The starting design is a 69-residue minibinder of three helices, set against an AraC effector-binding domain-containing protein. Every structure here is predicted and every binding outcome is inferred from those predictions, with nothing measured.

Target sequence: MSAEQITEKPLPYVRLAALTQSVASQPEVAGVVGPLFDQVADAIVASGGEPGLPIAEYDMNKHGVRITVGFTYDGPAIDGLVIVELPAVDDAFTATHLGTMATIDDSWHALNQAIAAQGATAQGACREVYLQSESEDQADWITELQQPVARS

Starting design: KKLKYEFNEEYERDMPPLLAFARYIGTQPRLWRELLRRVEEYGIESWEELMVLLYEYRIEVKERERRRQ

The two are predicted to dock like this:
């Protein structure tokens, strides 16, 4: 189990230079996120800007998912990208996933179990913040998983 | 061919793990092709059915990895 430091905290407002794509058909969801990050990073650099932290947001329901992929960004609007503002969230559960993306699903599972154990309910789009993502083999990757919640 | 499970409330809670699994599969050509064959074999036509297939397939893939240790 690679999930560590599961904690409950608010999430800050975040401004992204991003692309958004909705996926409702089979099985294209599997292949979109990596290429989108590359496309956004290239567009920011081509504009003379500097991409910040990579962030993915997943707004899911039983009919599909809206995927937002971007980088934190303070500059002016960039042709071909959208400025996306992720709202501050009063209450969320977070976990730190260390290493390979091959097991990040196990870390999400552990986070969801912690949410249920605390009597909270997942509410709203979840996020992945790639705090460190330099190595090709992903051994040194650090990813923060973030799930907004509600308490009844 | 029919899936062993039906979509339900538990699957909605488990969507983030299943989406994360799917994204990993998309970077793995052999597993990706296998998933595509399963989609055709089972006649998957909806997001809900895809989530159930991913749930079943993830169990199978995790079992294979355990046996290779």
């Amino acid at each position: 189990m690679s999930a560590e430091q599961i904690t409950e905290k608010p999430l800050p407002y975040v401004r992204l230079a991003a692309l958004t794509q909705s996926v409702a058909s089979q099985p294209e969801v599997a292949g979109v996120v990596g290429p989108l990050f590359d496309q956004v990073a290239d567009a920011i650099v081509a504009s003379g800007g500097e991409p910040g932290l990579p962030i993915a947001e997943y707004d899911m329901n039983k009919h599909g998912v809206r995927i937002t992929v971007g980088f934190t960004y303070d500059g002016p609007a960039i042709d071909g990208l959208v400025i996306v503002e992720l709202p501050a969230v009063d209450d969320a559960f977070t976990a730190t996933h260390l290493g390979t993306m091959a097991t990040i699903d196990d870390s999400w599972h552990a986070l969801n179990q912690a949410i249920a154990a605390q009597g909270a309910t997942a509410q709203g789009a979840c996020r992945e913040v790639y705090l460190q993502s330099e190595s090709e083999d992903q051994a040194d990757w650090i990813t923060e998983l973030q799930q907004p919640v509600a308490r009844s | 061919k029919k899936l062993k499970y039906e979509f339900n409330e538990e699957y909605e809670r488990d969507m983030p793990p299943l989406l994360a699994f799917a994204r990993y599969i998309g970077t793995q050509p052999r597993l990706w092709r296998e998933l595509l064959r399963r989609v055709e074999e089972y006649g998957i036509e909806s997001w809900e059915e895809l989530m159930v297939l991913l749930y079943e397939y993830r169990i199978e893939v995790k079992e294979r990895e355990r046996r290779r240790q």

The binder's first helix lies across a surface that includes target Tyr58, Met60, Ile104 and Trp108. Its second helix and the following loop meet target Gln26, Pro27 and Ala30. The third helix places Trp47 against the target's turn from Asn61 to Val65 and, farther along, passes target Asp105 and Asp106. This design is the first baseline.

## Candidate 1: E45H

Binder Glu45, in the loop before helix 3, only grazes target Gln26. With E45H in place, predicted binding is about the same as for the baseline. Histidine makes no lasting contact with the target, which suggests that neither the lost charge nor the new ring matters much here. Glu45 stays.

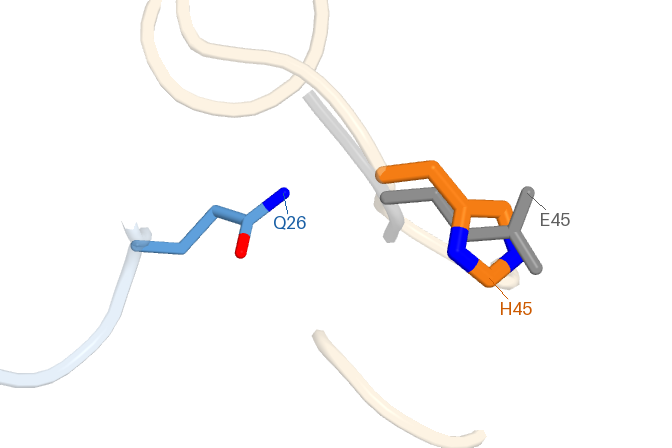
E45H beside target Gln26, with the old side chain in gray, the new one in orange and the target in blue. The close-ups each come from a single predicted structure, whose polar contacts are dashed; the text follows the consensus of the predictions, so the two can differ.

## Candidate 2: A20N

Ala20, in the binder's first helix, rests against target Ile104 and Asp105. The way I see the prediction, A20N is a large loss for binding. The variant cannot be placed reliably on the target, so its contacts are unknown. Probably a space that suits a methyl group cannot take a larger amide that needs hydrogen-bond partners. Ala20 stays.

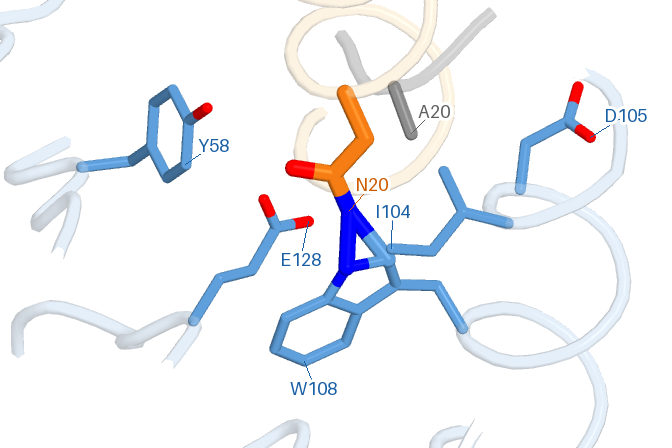
A20N among target Tyr58, Ile104, Asp105, Trp108 and Glu128.

## Candidate 3: M15L

Binder Met15, early in helix 1, lies along target Met60, Asn61 and Lys62. Computationally, the binder carrying M15L binds comparably to the baseline. Leucine still reaches Met60 and Asn61, though not Lys62. A hydrophobic side chain of similar bulk seems to do the same job. The baseline keeps methionine.

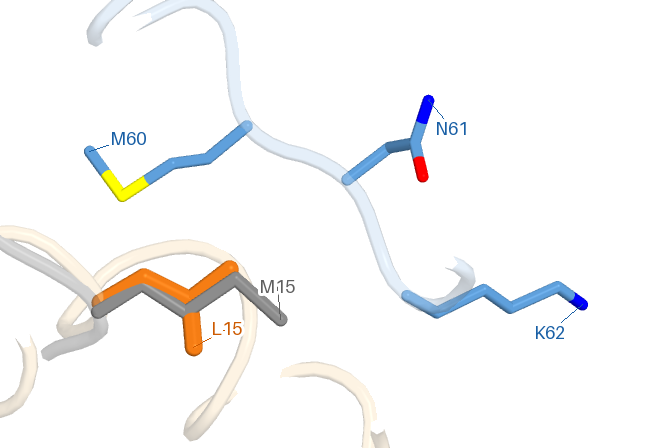
M15L next to target Met60, Asn61 and Lys62.

## Candidate 4: F7Q

Phe7, in the loop ahead of the binder's first helix, leans on target Lys62. If F7Q is applied, binding is expected to go down. Glutamine finds no stable partner on the target, and binder Met15 also loses touch with target Asn61. The ring likely offers the lysine's hydrocarbon stem a flat, nonpolar face that an amide cannot supply. The change is dropped.

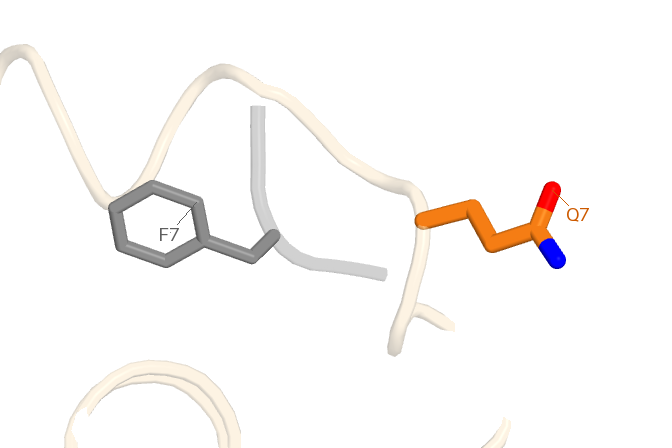
F7Q, with the old binder laid onto the new pose and no target residue close enough to draw.

## Candidate 5: M15V

Valine replaces binder Met15, the side chain spanning target Met60, Asn61 and Lys62. If M15V is made, the binder is predicted to bind worse. Valine touches only Met60, and new contacts elsewhere, binder Val39 with target Pro27 and binder Leu50 with target Ser25, do not compensate. Since leucine is tolerated, the likely problem is valine's shorter reach, perhaps along with its β-branching, which suits a helix less well. Met15 stays.

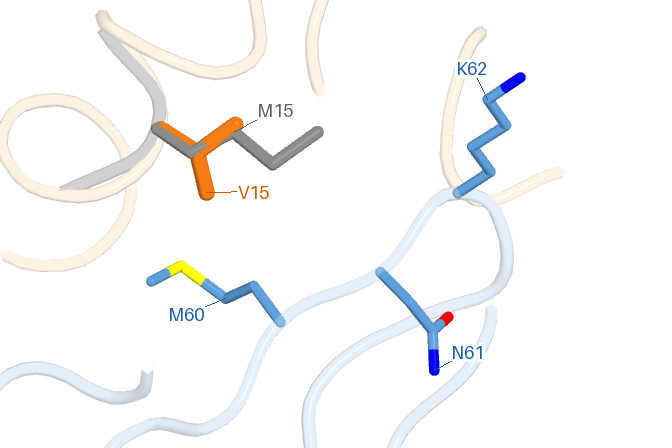
M15V next to target Met60, Asn61 and Lys62.

## Candidate 6: I44K

Binder Ile44, in the loop between helices 2 and 3, sits against target Gln26 and hydrogen-bonds to it through the backbone. Introducing I44K sharply lowers the predicted affinity. Lysine holds neither interaction. Because even the backbone bond goes, I infer that the compact hydrophobic side chain helps position this loop in a way that a flexible, charged one cannot. Ile44 is retained.

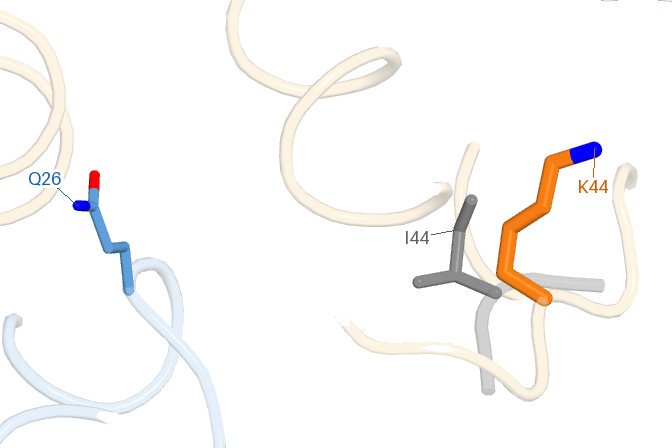
I44K beside target Gln26.

## Candidate 7: R30E

Arg30, in the binder's second helix, has no consistent contact with the target, and this change reverses its charge. With R30E in place, modelled binding is about level with the baseline. Glutamate does not engage the target either, so the position appears to lie outside the interface. The baseline is unchanged.

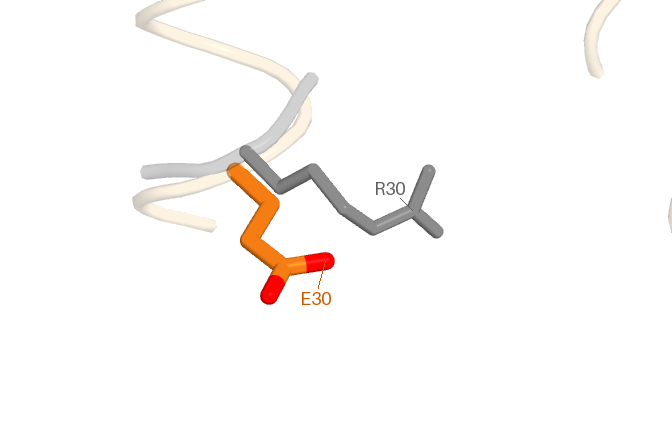
R30E, with no target residue near enough to be drawn.

## Candidate 8: P16T

Binder Pro16, in helix 1, nestles against target Met60, Trp108 and Cys126. As I read the prediction, P16T is a non-event for binding. Threonine keeps Met60 and Trp108 and gives up Cys126. It is close to proline in size, and partly filling this hydrophobic patch seems sufficient without the ring. Pro16 stays.

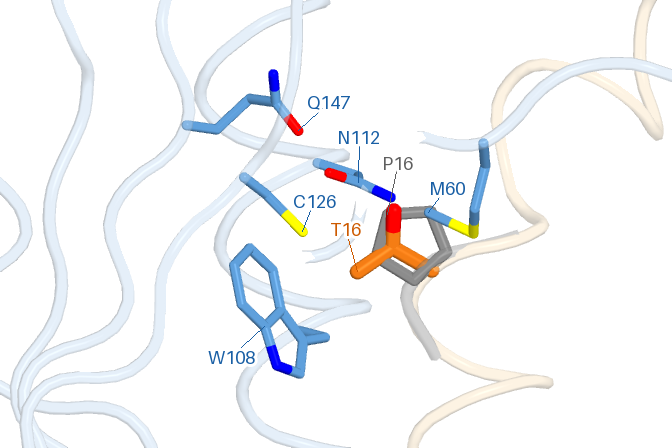
P16T among target Met60, Trp108, Asn112, Cys126 and Gln147.

## Candidate 9: R23Y

From helix 1, binder Arg23 lies against target Val33 and Tyr58, hydrogen-bonds to that tyrosine and forms a salt bridge with target Glu128. Computationally, the binder carrying R23Y binds far less favorably than the baseline. No trustworthy arrangement of the complex emerges. Arginine pairs a flexible nonpolar stem with a charged tip, and a rigid, neutral ring probably fits poorly while leaving Glu128 without its partner. The change is dropped.

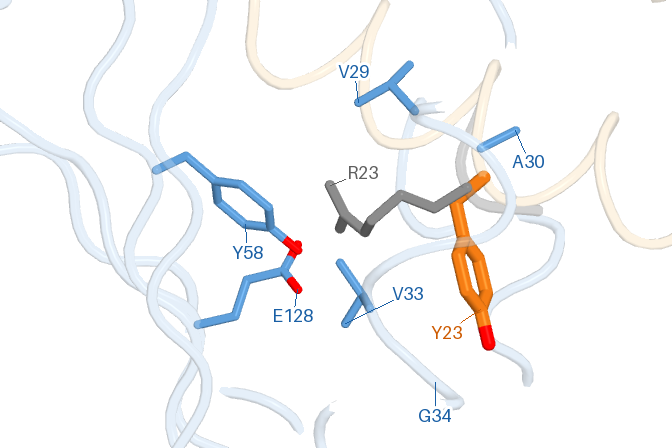
R23Y with target Val29, Ala30, Val33, Tyr58 and Glu128.

## Candidate 10: G26A

Binder Gly26, late in helix 1, only brushes target Ala30. If G26A is applied, binding is predicted to go up. The new methyl group settles against Ala30, and nearby contacts shift. Binder Arg23 now also touches Ala30, binder Trp32 trades Ala30 for target Glu28, and binder Val39 reaches target Pro27. Alanine plausibly fills a small gap while steadying the helix better than glycine does. G26A enters the baseline.

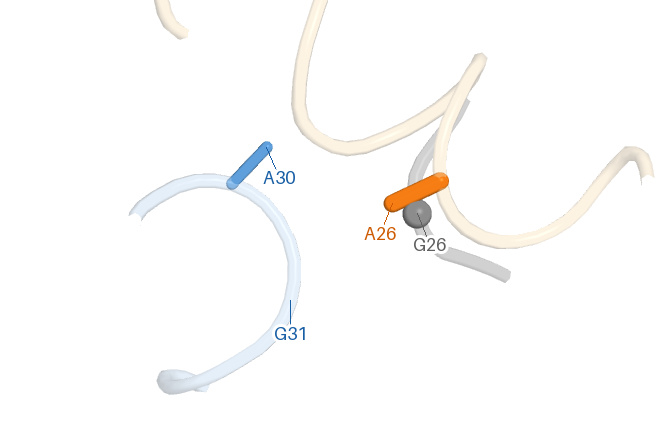
G26A beside target Ala30 and Gly31.

## Candidate 11: D14Y

Binder Asp14, near the start of helix 1, makes only glancing contact with target His109 and Asn112. If D14Y is made, the binder is expected to bind about equally well. Tyrosine rests on His109, while binder Arg23 loses contact with target Val33. The gain and loss may offset each other, or both may be minor. Asp14 stays.

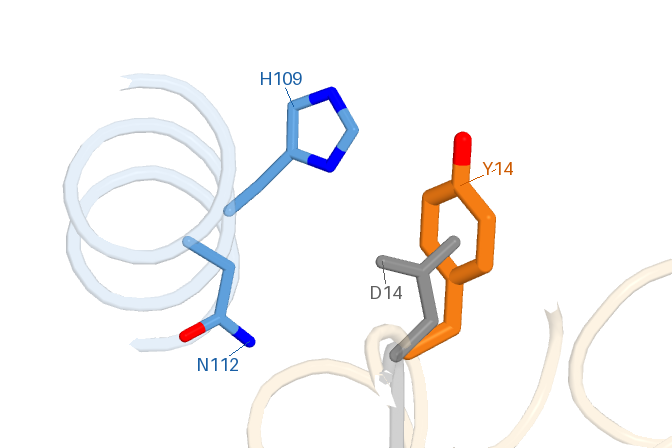
D14Y near target His109 and Asn112.

## Candidate 12: E45K

In the current baseline, the binder's loop residue Glu45 just skims target Ser25. Introducing E45K leaves the predicted affinity about where it is. Lysine skims Ser25 in the same way. With glutamate, histidine and lysine all faring alike, this side chain probably faces mostly solvent. The change is not carried forward.

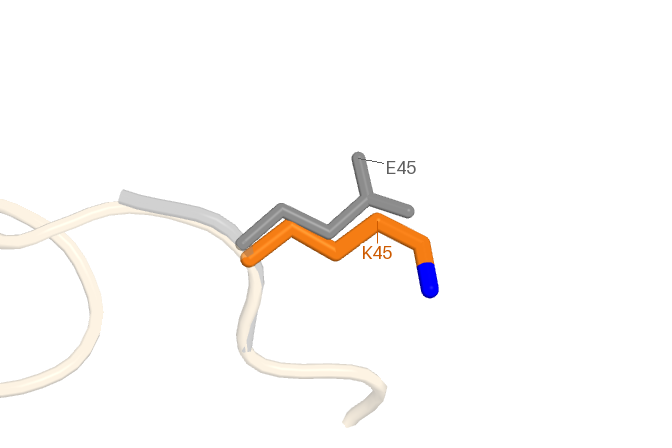
E45K, with no target residue within drawing distance.

## Candidate 13: K62Y

The binder's own Lys62, in helix 3, forms salt bridges with target Asp105 and Asp106. With K62Y in place, predicted binding is much weaker than for the baseline. The variant's position on the target is too uncertain to read contacts from. The likely cause is the loss of positive charge opposite the acidic pair, which binder Arg58 apparently cannot cover alone, though the ring's bulk may also contribute. The lysine stays.

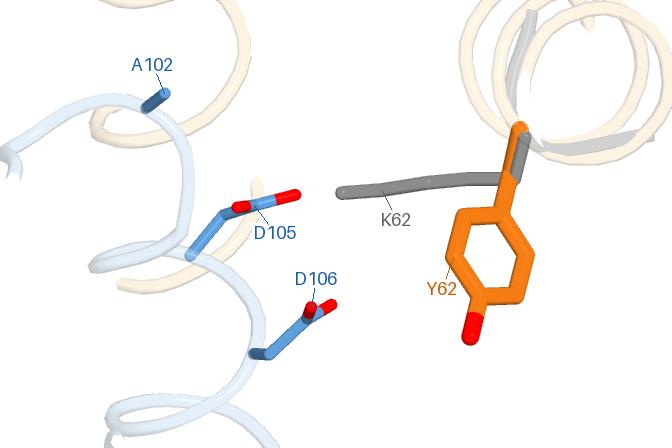
K62Y, with the variant laid onto the earlier design's pose, near target Ala102, Asp105 and Asp106.

## Candidate 14: P17A

Binder Pro17, in helix 1, sits against target Trp108 and His109. The way I see it, P17A is a predicted gain for binding. Alanine touches the same residues, and the difference appears a turn earlier, where binder Asp14 now presses on His109 and hydrogen-bonds to target Asn112. Replacing the second of two consecutive prolines restores a backbone NH, which may let the helix form more regularly and seat closer. P17A joins G26A in the baseline.

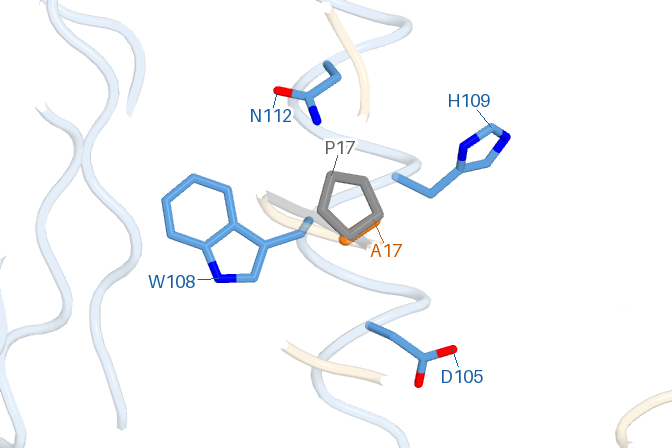
P17A with target Asp105, Trp108, His109 and Asn112.

## Candidate 15: P16I

Isoleucine replaces binder Pro16, which still contacts target Met60, Trp108 and Cys126. Computationally, the binder carrying P16I binds on a par with the baseline. Isoleucine keeps those partners and adds target Tyr58, and binder Arg23 gains a hydrogen bond to target Tyr130. However, binder Leu19 and Trp47 come off Met60, and Arg23 comes off target Val33. The extra bulk seems to redistribute the packing without improving it. Pro16 stays.

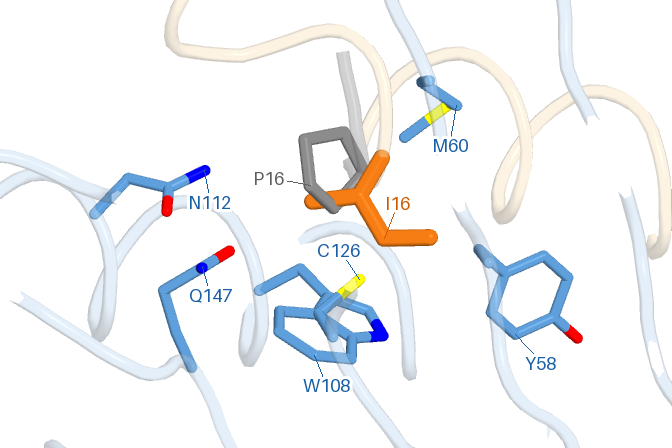
P16I among target Tyr58, Met60, Trp108, Asn112, Cys126 and Gln147.

## Candidate 16: D14Y

This change returns in a different setting, since binder Asp14 now lies against target His109 and hydrogen-bonds to both it and target Asn112. If D14Y is applied here, binding is expected to stay roughly flat. Tyrosine spreads over target His109, Asn112 and Gln113 without those bonds. Binder Arg13 loses its backbone hydrogen bond to Asn112 and gains contact with target Ala116. Broader packing appears to make up for the lost polar interactions. Asp14 is retained.

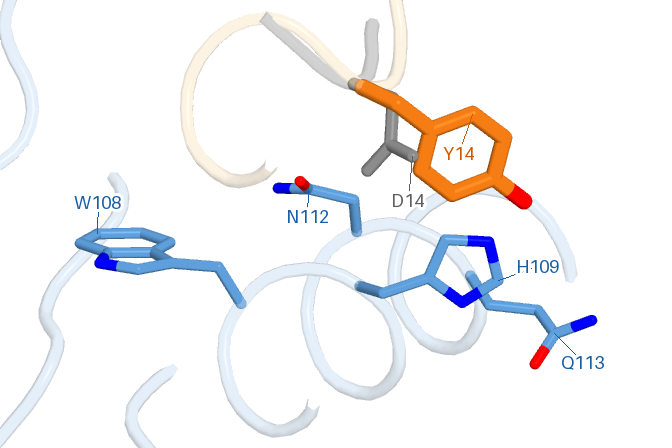
D14Y with target Trp108, His109, Asn112 and Gln113.

## Candidate 17: S46T

Binder Ser46, in the loop just before helix 3, lightly touches target Ala24 and Ser25. If S46T is made, the binder is predicted to bind about as well as the baseline. Threonine remains just as peripheral, although binder Glu45 picks up a backbone hydrogen bond to Ser25. The contacts do not explain why that bond brings no benefit. Ser46 stays.

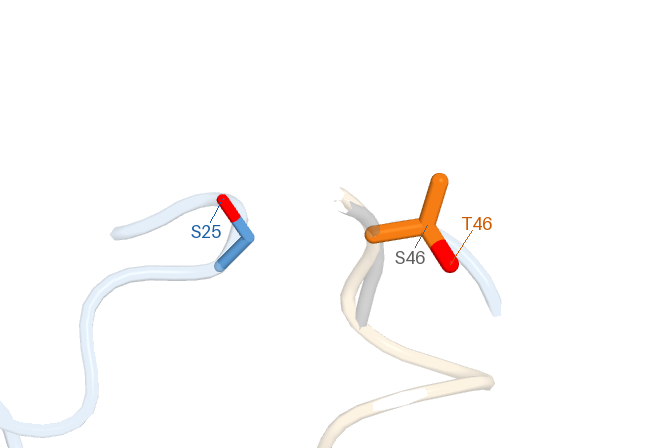
S46T beside target Ser25.

## The resulting design

The best design overall carries G26A/P17A. It is predicted to bind far better than the start, with a confidently modelled interface.

Final sequence: KKLKYEFNEEYERDMPALLAFARYIATQPRLWRELLRRVEEYGIESWEELMVLLYEYRIEVKERERRRQ

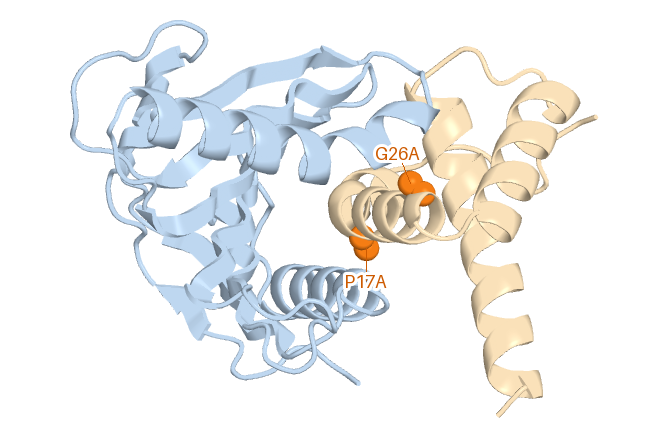
The whole final complex, with the target in pale blue, the binder in pale orange and the side chains changed by G26A/P17A as orange spheres.

## What this target wants from a binder

The predictions favor a first helix that fits closely, with alanine at binder positions 17, 20 and 26. These face target Trp108 and His109, Ile104 and Asp105, and Ala30, respectively. Proline at 17, glycine at 26 and especially asparagine at 20 fare worse. Binder position 15 favors a hydrophobic side chain that reaches target Met60 and Asn61, so methionine or leucine is preferred to valine.

They also favor positive charge opposite the target's acids, with binder Arg23 facing Glu128 and binder Lys62 facing Asp105 and Asp106. Tyrosine at either position brings a large predicted loss. Binder Arg58 shares that acidic pair and binder Trp47 covers the target's turn from Asn61 to Val65, but neither is varied here, so their importance rests on modelled contacts alone.

In the binder's loops, phenylalanine is favored over glutamine at 7. Isoleucine is strongly favored over lysine at 44 in the starting design, although Ile44 is not among the final design's steady contacts. The substitutions tried at binder positions 14, 16, 30, 45 and 46 make little predicted difference. Overall, the predictions favor keeping the close-fitting helix positions small and helix-friendly, preserving the salt bridges, and avoiding polar replacements for the hydrophobic loop residues.